# Reading an antibody interface on a zinc-ribbon protein

The surface this antibody covers spans a short helix and the loop after it, a pair of strands joined by a cysteine-bearing turn, and part of the C-terminal tail. It belongs to a zinc-ribbon domain-containing protein from *Ellagibacter isourolithinifaciens*.

Target sequence: MLAGFNDLATTHPDIAAMWHPRMNKRLKPTSVQAISRKSVWWRGECGHVYQMAVRDRVRAKPGYCPYCSGRKRPERPIRLG

Starting antibody Fv: VH: EVQLLESGGGLVQPGGSLRLSCAASGFTFSSYQMSWVRQAPGKGLEWVSAITADGGGTYYADSVKGRFTISRDNSKNTLYLQMNSLRAEDTAVYYCAKGLSTREYWGQGTLVTVSS VL: DIQMTQSPSSLSASVGDRVTITCRASQSIGIYLNWYQQKPGKAPKLLIYAASSLKSGVPSRFSGSGSGTDFTLTISSLQPEDFATYYCQQFYDGPEVTFGQGTKVEIK

The two are predicted to dock like this:
């Protein structure tokens, strides 16, 4: 993987913008490819924060959220930010 | 085509109330956070309020907390802003916006004038 | 709350000029910054998102750079339709966004 060439932030800037800025520790959208199976934290277009594998987030519709779809129930109120 | 259409603006006296509406089309409204952003005449943009897709989270700028209430009706694809205890400084064009992070789309705005 | 300071507040330029507008955040916001163009009487239009990504349909003469606290919007060759006010906007804090005060680009 060549950062600045085939990383997620370069190939899929729309998806990279959804990457949670504070909940992914040292993982950044420049450190993974779009095909990565790593589960990371996202800020959904719905306003929810959730975990999802990078490749699955890339494949999903922009508005998809596991909490809005009913696939997952929030364990507690989700903090935004 | 994403379309957002604000309505309900007008002239109101200080202390009065007004309810803004934003009709949405061209996307799955119930999947997106929505927001209100205002612009006083000749001034810059000021975020006012936001609401999560399911309506469960609401957020307000300090300048409007306790006076304004954001809400949505997902069955009607409509966003609302109830504005109470209006002040002269609330005079602005009010825009509704979809997703202030990415793929942001804005309505044309509706003018609210608060004057004696 | 994250304050966004734009510079300059206004500028005059000629068609064909290279124009640079800067935006400074009061704390590091990573790449979580957007740029908007607004023409009189119209809603803002998104130009650049995530600091450097050009929105579909926006001319390639627009570009964004920077990360952390210092960001730049550049128009490589100013066109007549580019005379407008430009705003930066952070989205690091999620729903609680803040805008810069704006930069008005006027014809010389």
């Amino acid at each position: 993987m060549l950062a600045g060439f085939n990383d997620l932030a370069t190939t899929h800037p729309d998806i990279a913008a959804m990457w949670h800025p504070r909940m992914n520790k040292r993982l950044k959208p420049t450190s993974v490819q779009a095909i990565s199976r790593k589960s990371v934290w996202w800020r959904g277009e719905c306003g929810h924060v959730y975990q999802m594998a990078v490749r699955d987030r890339v494949r999903a519709k922009p508005g998809y959220c596991p909490y809005c779809s009913g696939r997952k129930r929030p364990e507690r109120p989700i903090r935004l930010g | 085509e994403v379309q957002l259409l604000e309505s309900g603006g007008g002239l109101v006296q200080p202390g009065g109330s007004l309810r803004l509406s934003c009709a949405a089309s061209g996307f799955t409204f119930s999947s997106y956070q929505m927001s209100w952003v205002r612009q006083a005449p000749g001034k810059g943009l000021e975020w006012v309020s936001a609401i999560t897709a399911d309506g469960g989270g609401t957020y307000y700028a300090d300048s409007v907390k306790g006076r304004f209430t954001i809400s949505r009706d997902n069955s009607k694809n409509t966003l609302y802003l109830q504005m109470n205890s209006l002040r002269a400084e609330d005079t602005a064009v009010y825009y509704c916006a979809k997703g202030l992070s990415t793929r942001e789309y804005w309505g044309q705005g509706t003018l609210v004038t608060v004057s004696s | 709350d994250i304050q966004m300071t734009q510079s300059p507040s206004s500028l005059s330029a000629s068609v064909g000029d290279r124009v640079t507008i800067t935006c400074r955040a009061s704390q590091s916001i990573g790449i979580y910054l957007n740029w908007y163009q607004q023409k009189p009487g119209k809603a803002p239009k998104l130009l650049i998102y995530a600091a450097s990504s050009l929105k579909s349909g926006v001319p390639s003469r627009f570009s964004g750079s920077g990360s952390g606290t210092d960001f730049t919007l550049t128009i490589s060759s100013l066109q007549p339709e580019d005379f407008a006010t430009y705003y930066c906007q952070q989205f690091y804090d999620g729903p609680e966004v803040t805008f810069g005060q704006g930069t008005k680009v006027e014809i010389k």

HC and LC mark residues of the binder's heavy and light chains, numbered sequentially along each chain. On the target, the helix carries P13, D14 and A17, the loop runs from W19 to R22, and the strands and turn include R43 through H48. Every structure and outcome here comes from computation, with no affinity measured.

## 1. HC A53V

In the model, HC A53V makes the binder far less sticky toward the target. The original alanine, in CDR-H2, rests against target C46 and shares a backbone hydrogen bond with it. Valine yields no reliable bound structure. Backbone pairing demands a close approach, which a branched side chain probably obstructs.

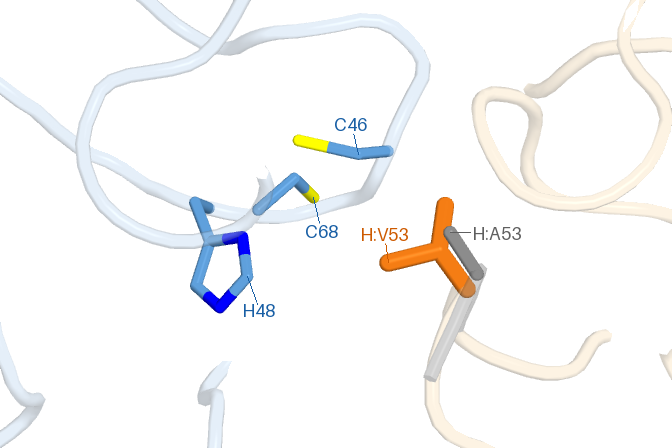
HC A53V beside target C46, H48 and C68, with the old side chain gray, the new one orange and target residues blue. The close-ups each come from a single predicted structure, whose polar contacts are dashed; the text follows the consensus of the predictions, so the two can differ.

## 2. HC Q33W

Introduced into the starting design, HC Q33W greatly loosens predicted binding. This CDR-H1 glutamine pairs its backbone with target E45 and lies against C46 and G47. With tryptophan, the complex cannot be placed confidently, suggesting that the rigid double ring is too large to fit beside the turn.

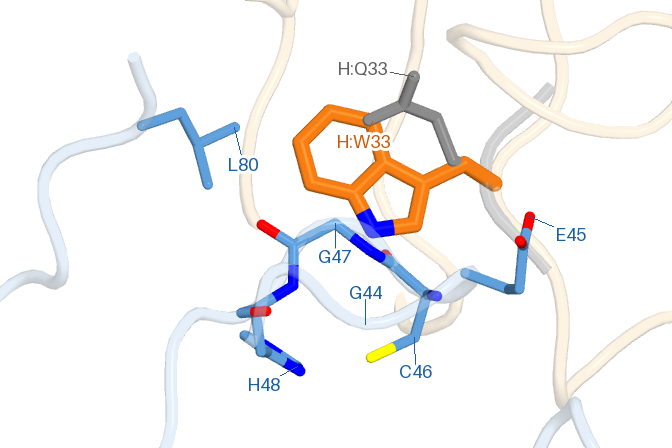
HC Q33W, overlaid on the earlier design's pose, near target E45, C46 and G47.

## 3. HC D54S

Compared with the starting design, HC D54S is predicted to reduce affinity. The CDR-H2 aspartate hydrogen-bonds to target H48, while the serine mutant has no dependable pose. Serine can also form hydrogen bonds, but it is shorter and uncharged, so it may be a poorer partner for the histidine.

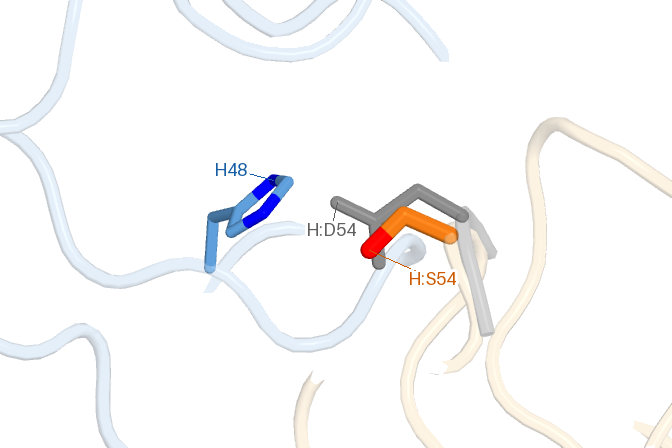
HC D54S next to target H48.

## 4. HC A53K/LC Y32L

HC A53K/LC Y32L leaves the binder much less potent at binding in the prediction. A long, charged lysine replaces the alanine against target C46. In CDR-L1, leucine replaces a tyrosine that covers target P21 and hydrogen-bonds to the W19 backbone. No trustworthy pose emerges. Crowding at HC 53 would echo mutant 1, but either mutation could be responsible.

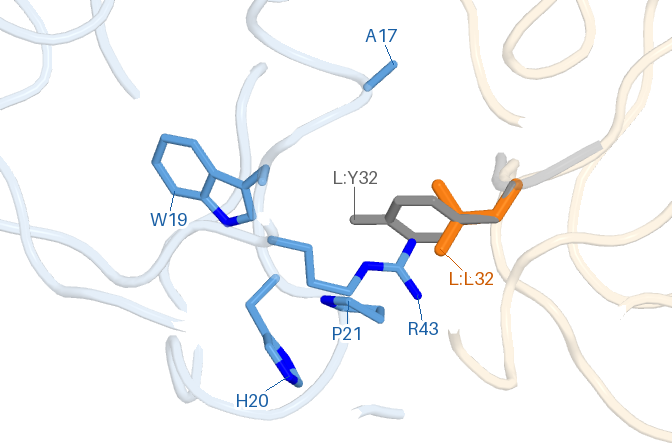
LC Y32L, overlaid on the earlier design's pose, near target W19, H20 and P21.

## 5. HC A53F

In silico, the affinity of HC A53F falls far below that of the starting design. The alanine's snug contact with target C46 again gives way to an unresolved complex. Branched, charged and aromatic replacements have all fared badly, and their shared feature, greater size, is the likeliest cause.

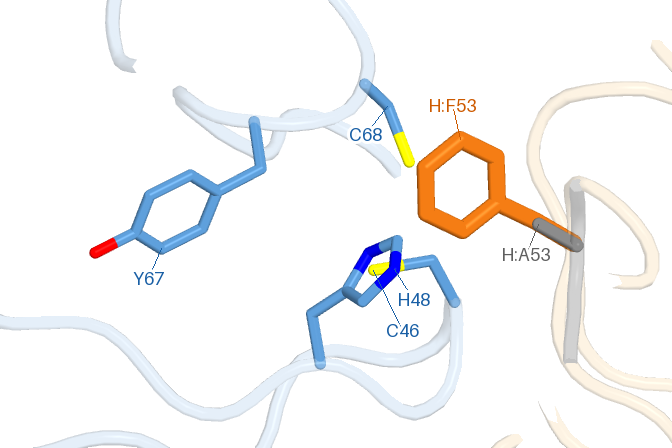
HC A53F, overlaid on the earlier design's pose, near target C46, H48 and C68.

## 6. HC S101R/LC Y49L

HC S101R/LC Y49L makes the modelled binder stickier and becomes the best design so far. At framework position LC 49, leucine gives up tyrosine's hydrogen bond to target D14, keeps the packing on P13 and D14, and adds A17. LC K55 gains a salt bridge to D14, perhaps compensating.

In CDR-H3, the serine has no steady contact, whereas arginine lies against target R43 despite their like charges. The hydrogen bond from HC D54 to target H48 drops out. Neither mutation can be credited alone.

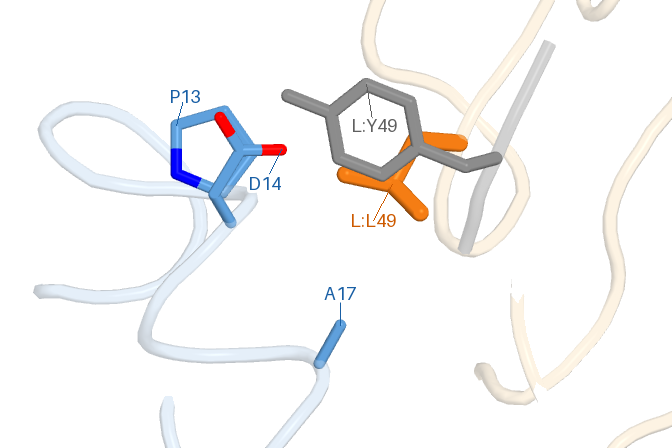
LC Y49L beside target P13, D14 and A17.

## 7. HC T52I/LC L49V

Built into the best design so far, HC T52I/LC L49V loosens predicted binding. In CDR-H2, isoleucine settles against target G47, which threonine only grazes in the parent. At LC 49, valine merely brushes target D14 and A17, losing leucine's fuller contact with the helix. Its shorter reach is a plausible cause, although the two effects are not separated.

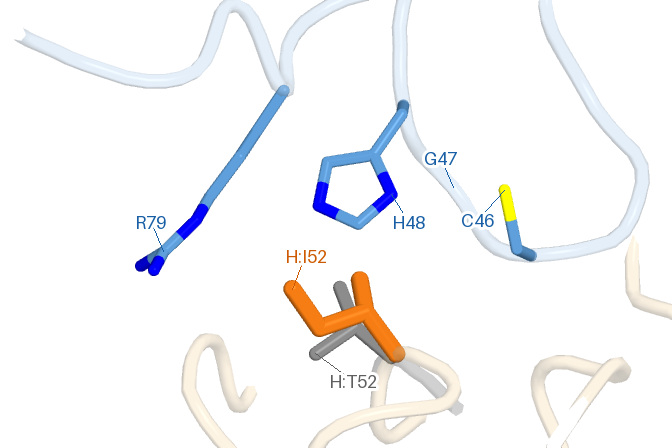
HC T52I near target C46, G47 and H48.

## 8. HC Q33L/LC P95W

Compared with the best design so far, HC Q33L/LC P95W is predicted to enhance affinity, and both mutations carry forward. Leucine keeps the backbone bond to target E45 and lies against C46 and G47, apparently fitting where tryptophan does not. In CDR-L3, proline has no lasting contact, but the new tryptophan spreads over target R79, L80 and G81.

HC D54 also regains its bond to target H48, and the HC L100 backbone bonds to E45. The added surface and the better-engaged turn may both contribute.

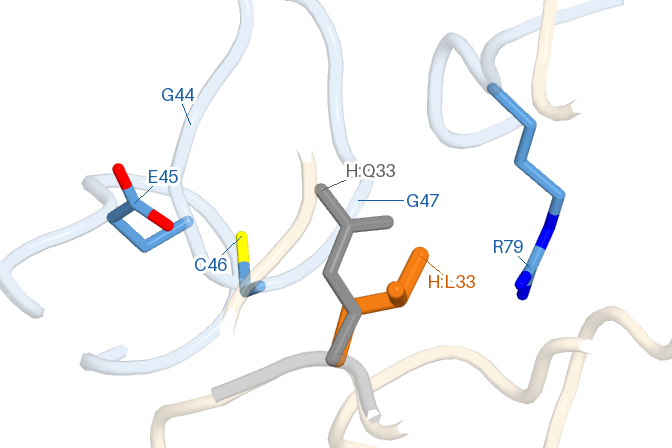
HC Q33L beside target E45, C46 and G47.

## 9. HC R101S

HC R101S makes the binder more potent in the prediction, so the original serine returns in the new best design so far. By now the arginine touches target A17, M18 and E45, forming a salt bridge with E45. Serine keeps the A17 contact and hydrogen-bonds to E45 through both backbone and side chain. A compact polar residue seems to suit this spot better, even at the cost of a salt bridge.

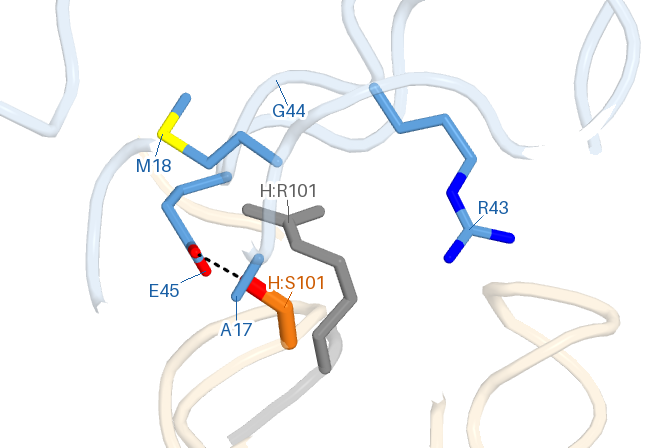
HC R101S among target A17, M18 and E45.

## 10. LC F91R

In silico, the affinity of LC F91R drops far below that of the best design so far. The CDR-L3 phenylalanine rests on target A17, with its backbone bonded to R43. Arginine keeps both contacts and adds a hydrogen bond to the A17 backbone, but brings positive charge close to R43. Losing the nonpolar ring, perhaps compounded by repulsion, appears to outweigh the extra bond.

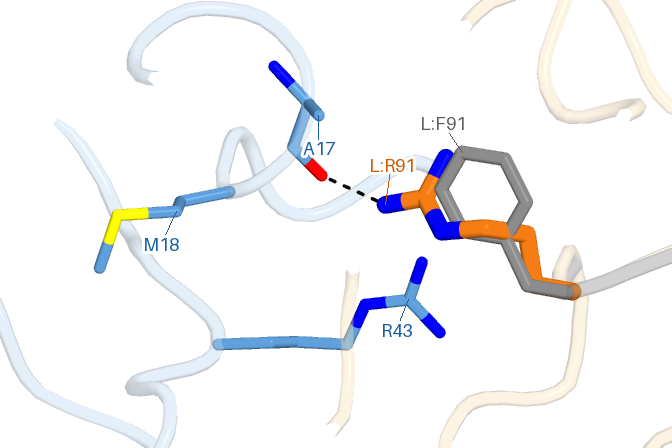
LC F91R near target A17, M18 and R43.

## 11. HC D54E

In the model, HC D54E leaves the binder about as sticky as the best design so far, and aspartate stays. Glutamate retains the hydrogen bond to target H48, though not the packing against it. Read alongside mutant 3, this suggests that the carboxylate matters more than its exact reach.

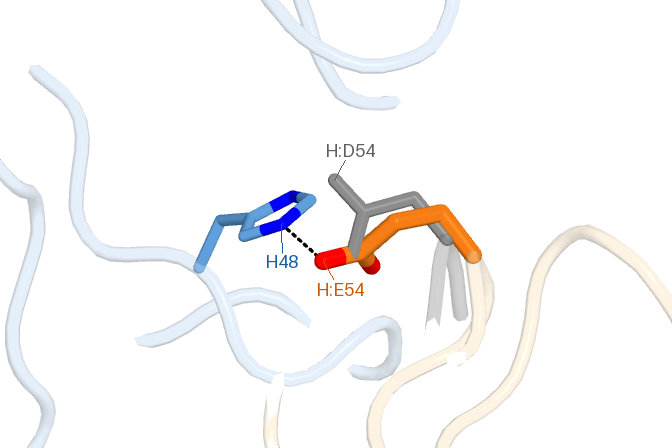
HC D54E next to target H48.

## 12. HC L100R/LC Y32F

Engineered into the best design so far, HC L100R/LC Y32F roughly preserves predicted binding and is not adopted. Like leucine, the CDR-H3 arginine lies against target R43 and E45 and keeps the backbone bond to E45, despite its positive charge near R43. Phenylalanine loses tyrosine's hydrogen bond to the target W19 backbone but covers W19 and P21. Both mutations may be tolerated, or their effects may cancel.

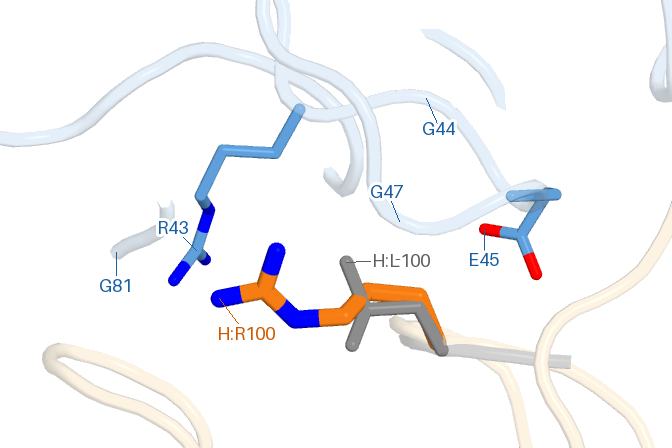
HC L100R near target R43, G44 and E45.

## 13. HC L33W/HC S101D

Relative to the best design so far, HC L33W/HC S101D is predicted to reduce affinity sharply. Leucine's fit against target C46 and G47 and serine's bonds to E45 give way to a complex with no reliable pose. Tryptophan is already costly on its own in mutant 2. Aspartate could also repel E45, but its share is unknown.

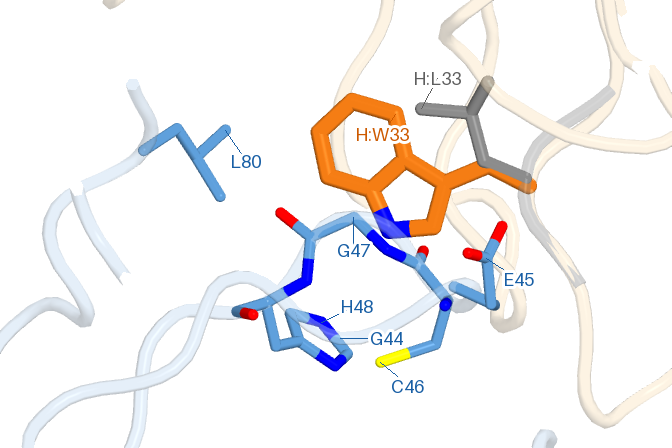
HC L33W, overlaid on the earlier design's pose, near target E45, C46 and G47.

## 14. HC G99R/LC F91H

HC G99R/LC F91H renders the binder far less potent in the prediction. In CDR-H3, arginine only skims target E45, as glycine does. Histidine keeps the backbone bond to target R43 and adds a side-chain bond, but loses phenylalanine's packing on A17. Several HC contacts elsewhere also disappear. This fits a preference for a nonpolar ring at LC 91, though the added bulk at HC 99 may be to blame.

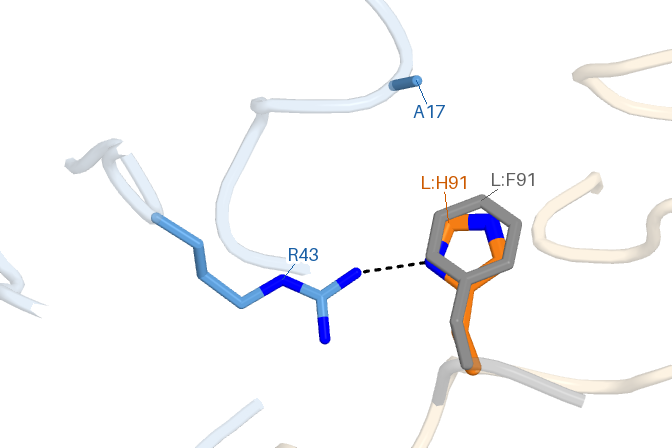
LC F91H beside target A17 and R43.

## 15. HC L100F

In silico, HC L100F improves affinity over the best design so far and takes its place. Phenylalanine keeps leucine's contact with target R43 and the backbone bond to E45, while losing the packing on E45. Aromatic rings can pair favorably with arginine, which may help here. CDR-L3 also adjusts: LC G94 and LC W95 gain contacts with target R43, and LC D93 forms a salt bridge to R22 as LC Y92 releases it.

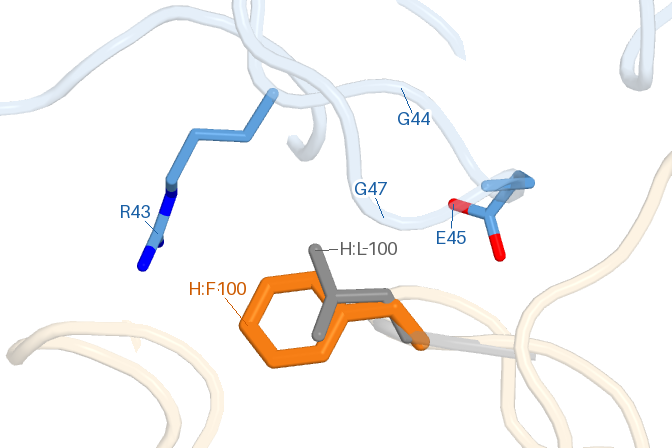
HC L100F near target R43, G44 and E45.

## 16. HC Y59W

HC Y59W makes the modelled binder neither more nor less sticky, so tyrosine stays. This CDR-H2 side chain only brushes target I78, and tryptophan only brushes G47. The salt bridge from LC K55 to target D14 disappears without evident cost. Extra ring area seems to offer little at this edge.

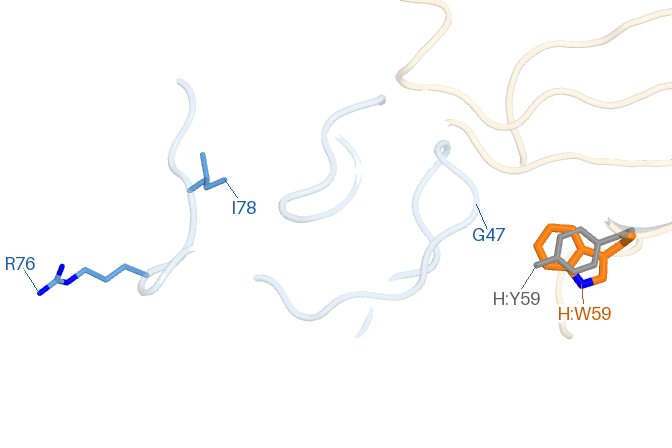
HC Y59W near target G47, R76 and I78.

## 17. HC Y32H/HC F100L

Placed in the best design so far, HC Y32H/HC F100L loosens predicted binding. The CDR-H1 tyrosine lies against target E45 and G63 and hydrogen-bonds to the G63 backbone, whereas the shorter histidine just grazes E45 and C46. Leucine still touches target R43, but LC G94 loses its bond to that residue. Undoing mutant 15 could account for the decline, so histidine's own cost is uncertain.

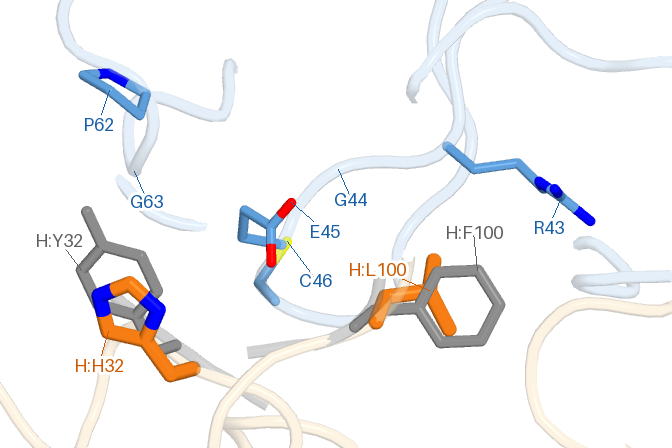
HC Y32H/HC F100L near target R43, E45, C46 and G63.

## 18. LC A50G

Compared with the best design so far, LC A50G is predicted to leave affinity about the same, and alanine is retained. Its methyl group in CDR-L2 scarcely reaches target A17, and glycine makes no steady contact. There is apparently little here to lose.

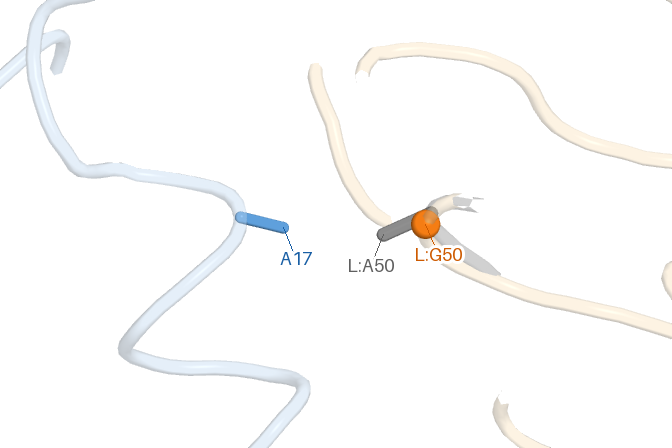
LC A50G near target A17.

## The final design and what the target favors

The best design overall is mutant 15, which differs from the start by HC Q33L/HC L100F/LC Y49L/LC P95W. It has a confidently modelled interface and far better predicted binding.

Final sequence: VH: EVQLLESGGGLVQPGGSLRLSCAASGFTFSSYLMSWVRQAPGKGLEWVSAITADGGGTYYADSVKGRFTISRDNSKNTLYLQMNSLRAEDTAVYYCAKGFSTREYWGQGTLVTVSS VL: DIQMTQSPSSLSASVGDRVTITCRASQSIGIYLNWYQQKPGKAPKLLILAASSLKSGVPSRFSGSGSGTDFTLTISSLQPEDFATYYCQQFYDGWEVTFGQGTKVEIK

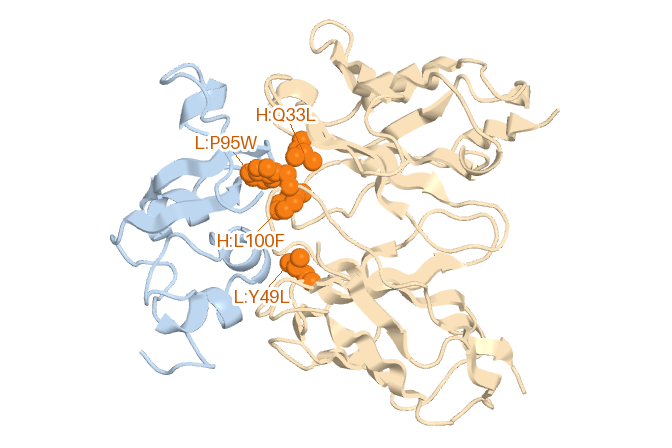
The final complex, with the target pale blue, the binder pale orange and side chains that differ from the start as orange spheres.

The predictions favor a close backbone fit to the target's E45–H48 turn, with a small alanine at HC 53, a medium-sized residue such as leucine at HC 33, and an acid at HC 54 facing H48. Target E45 also suits serine at HC 101 and supports the ring of HC Y32.

Around target R43 and A17, the models favor phenylalanine at HC 100 and LC 91, along with backbone bonds from CDR-L3. LC W95 ends up against target R43, G47 and H48, and LC L49 covers the helix, though neither is tested alone. An aromatic LC 32 lies over target P21, while LC K55 and LC D93 meet the opposite charges of target D14 and R22.

The predictions argue most strongly against enlarging HC 53, placing tryptophan at HC 33, or putting arginine at LC 91. An added hydrogen bond or salt bridge is no guarantee of better predicted binding if the side chain fits its surroundings poorly.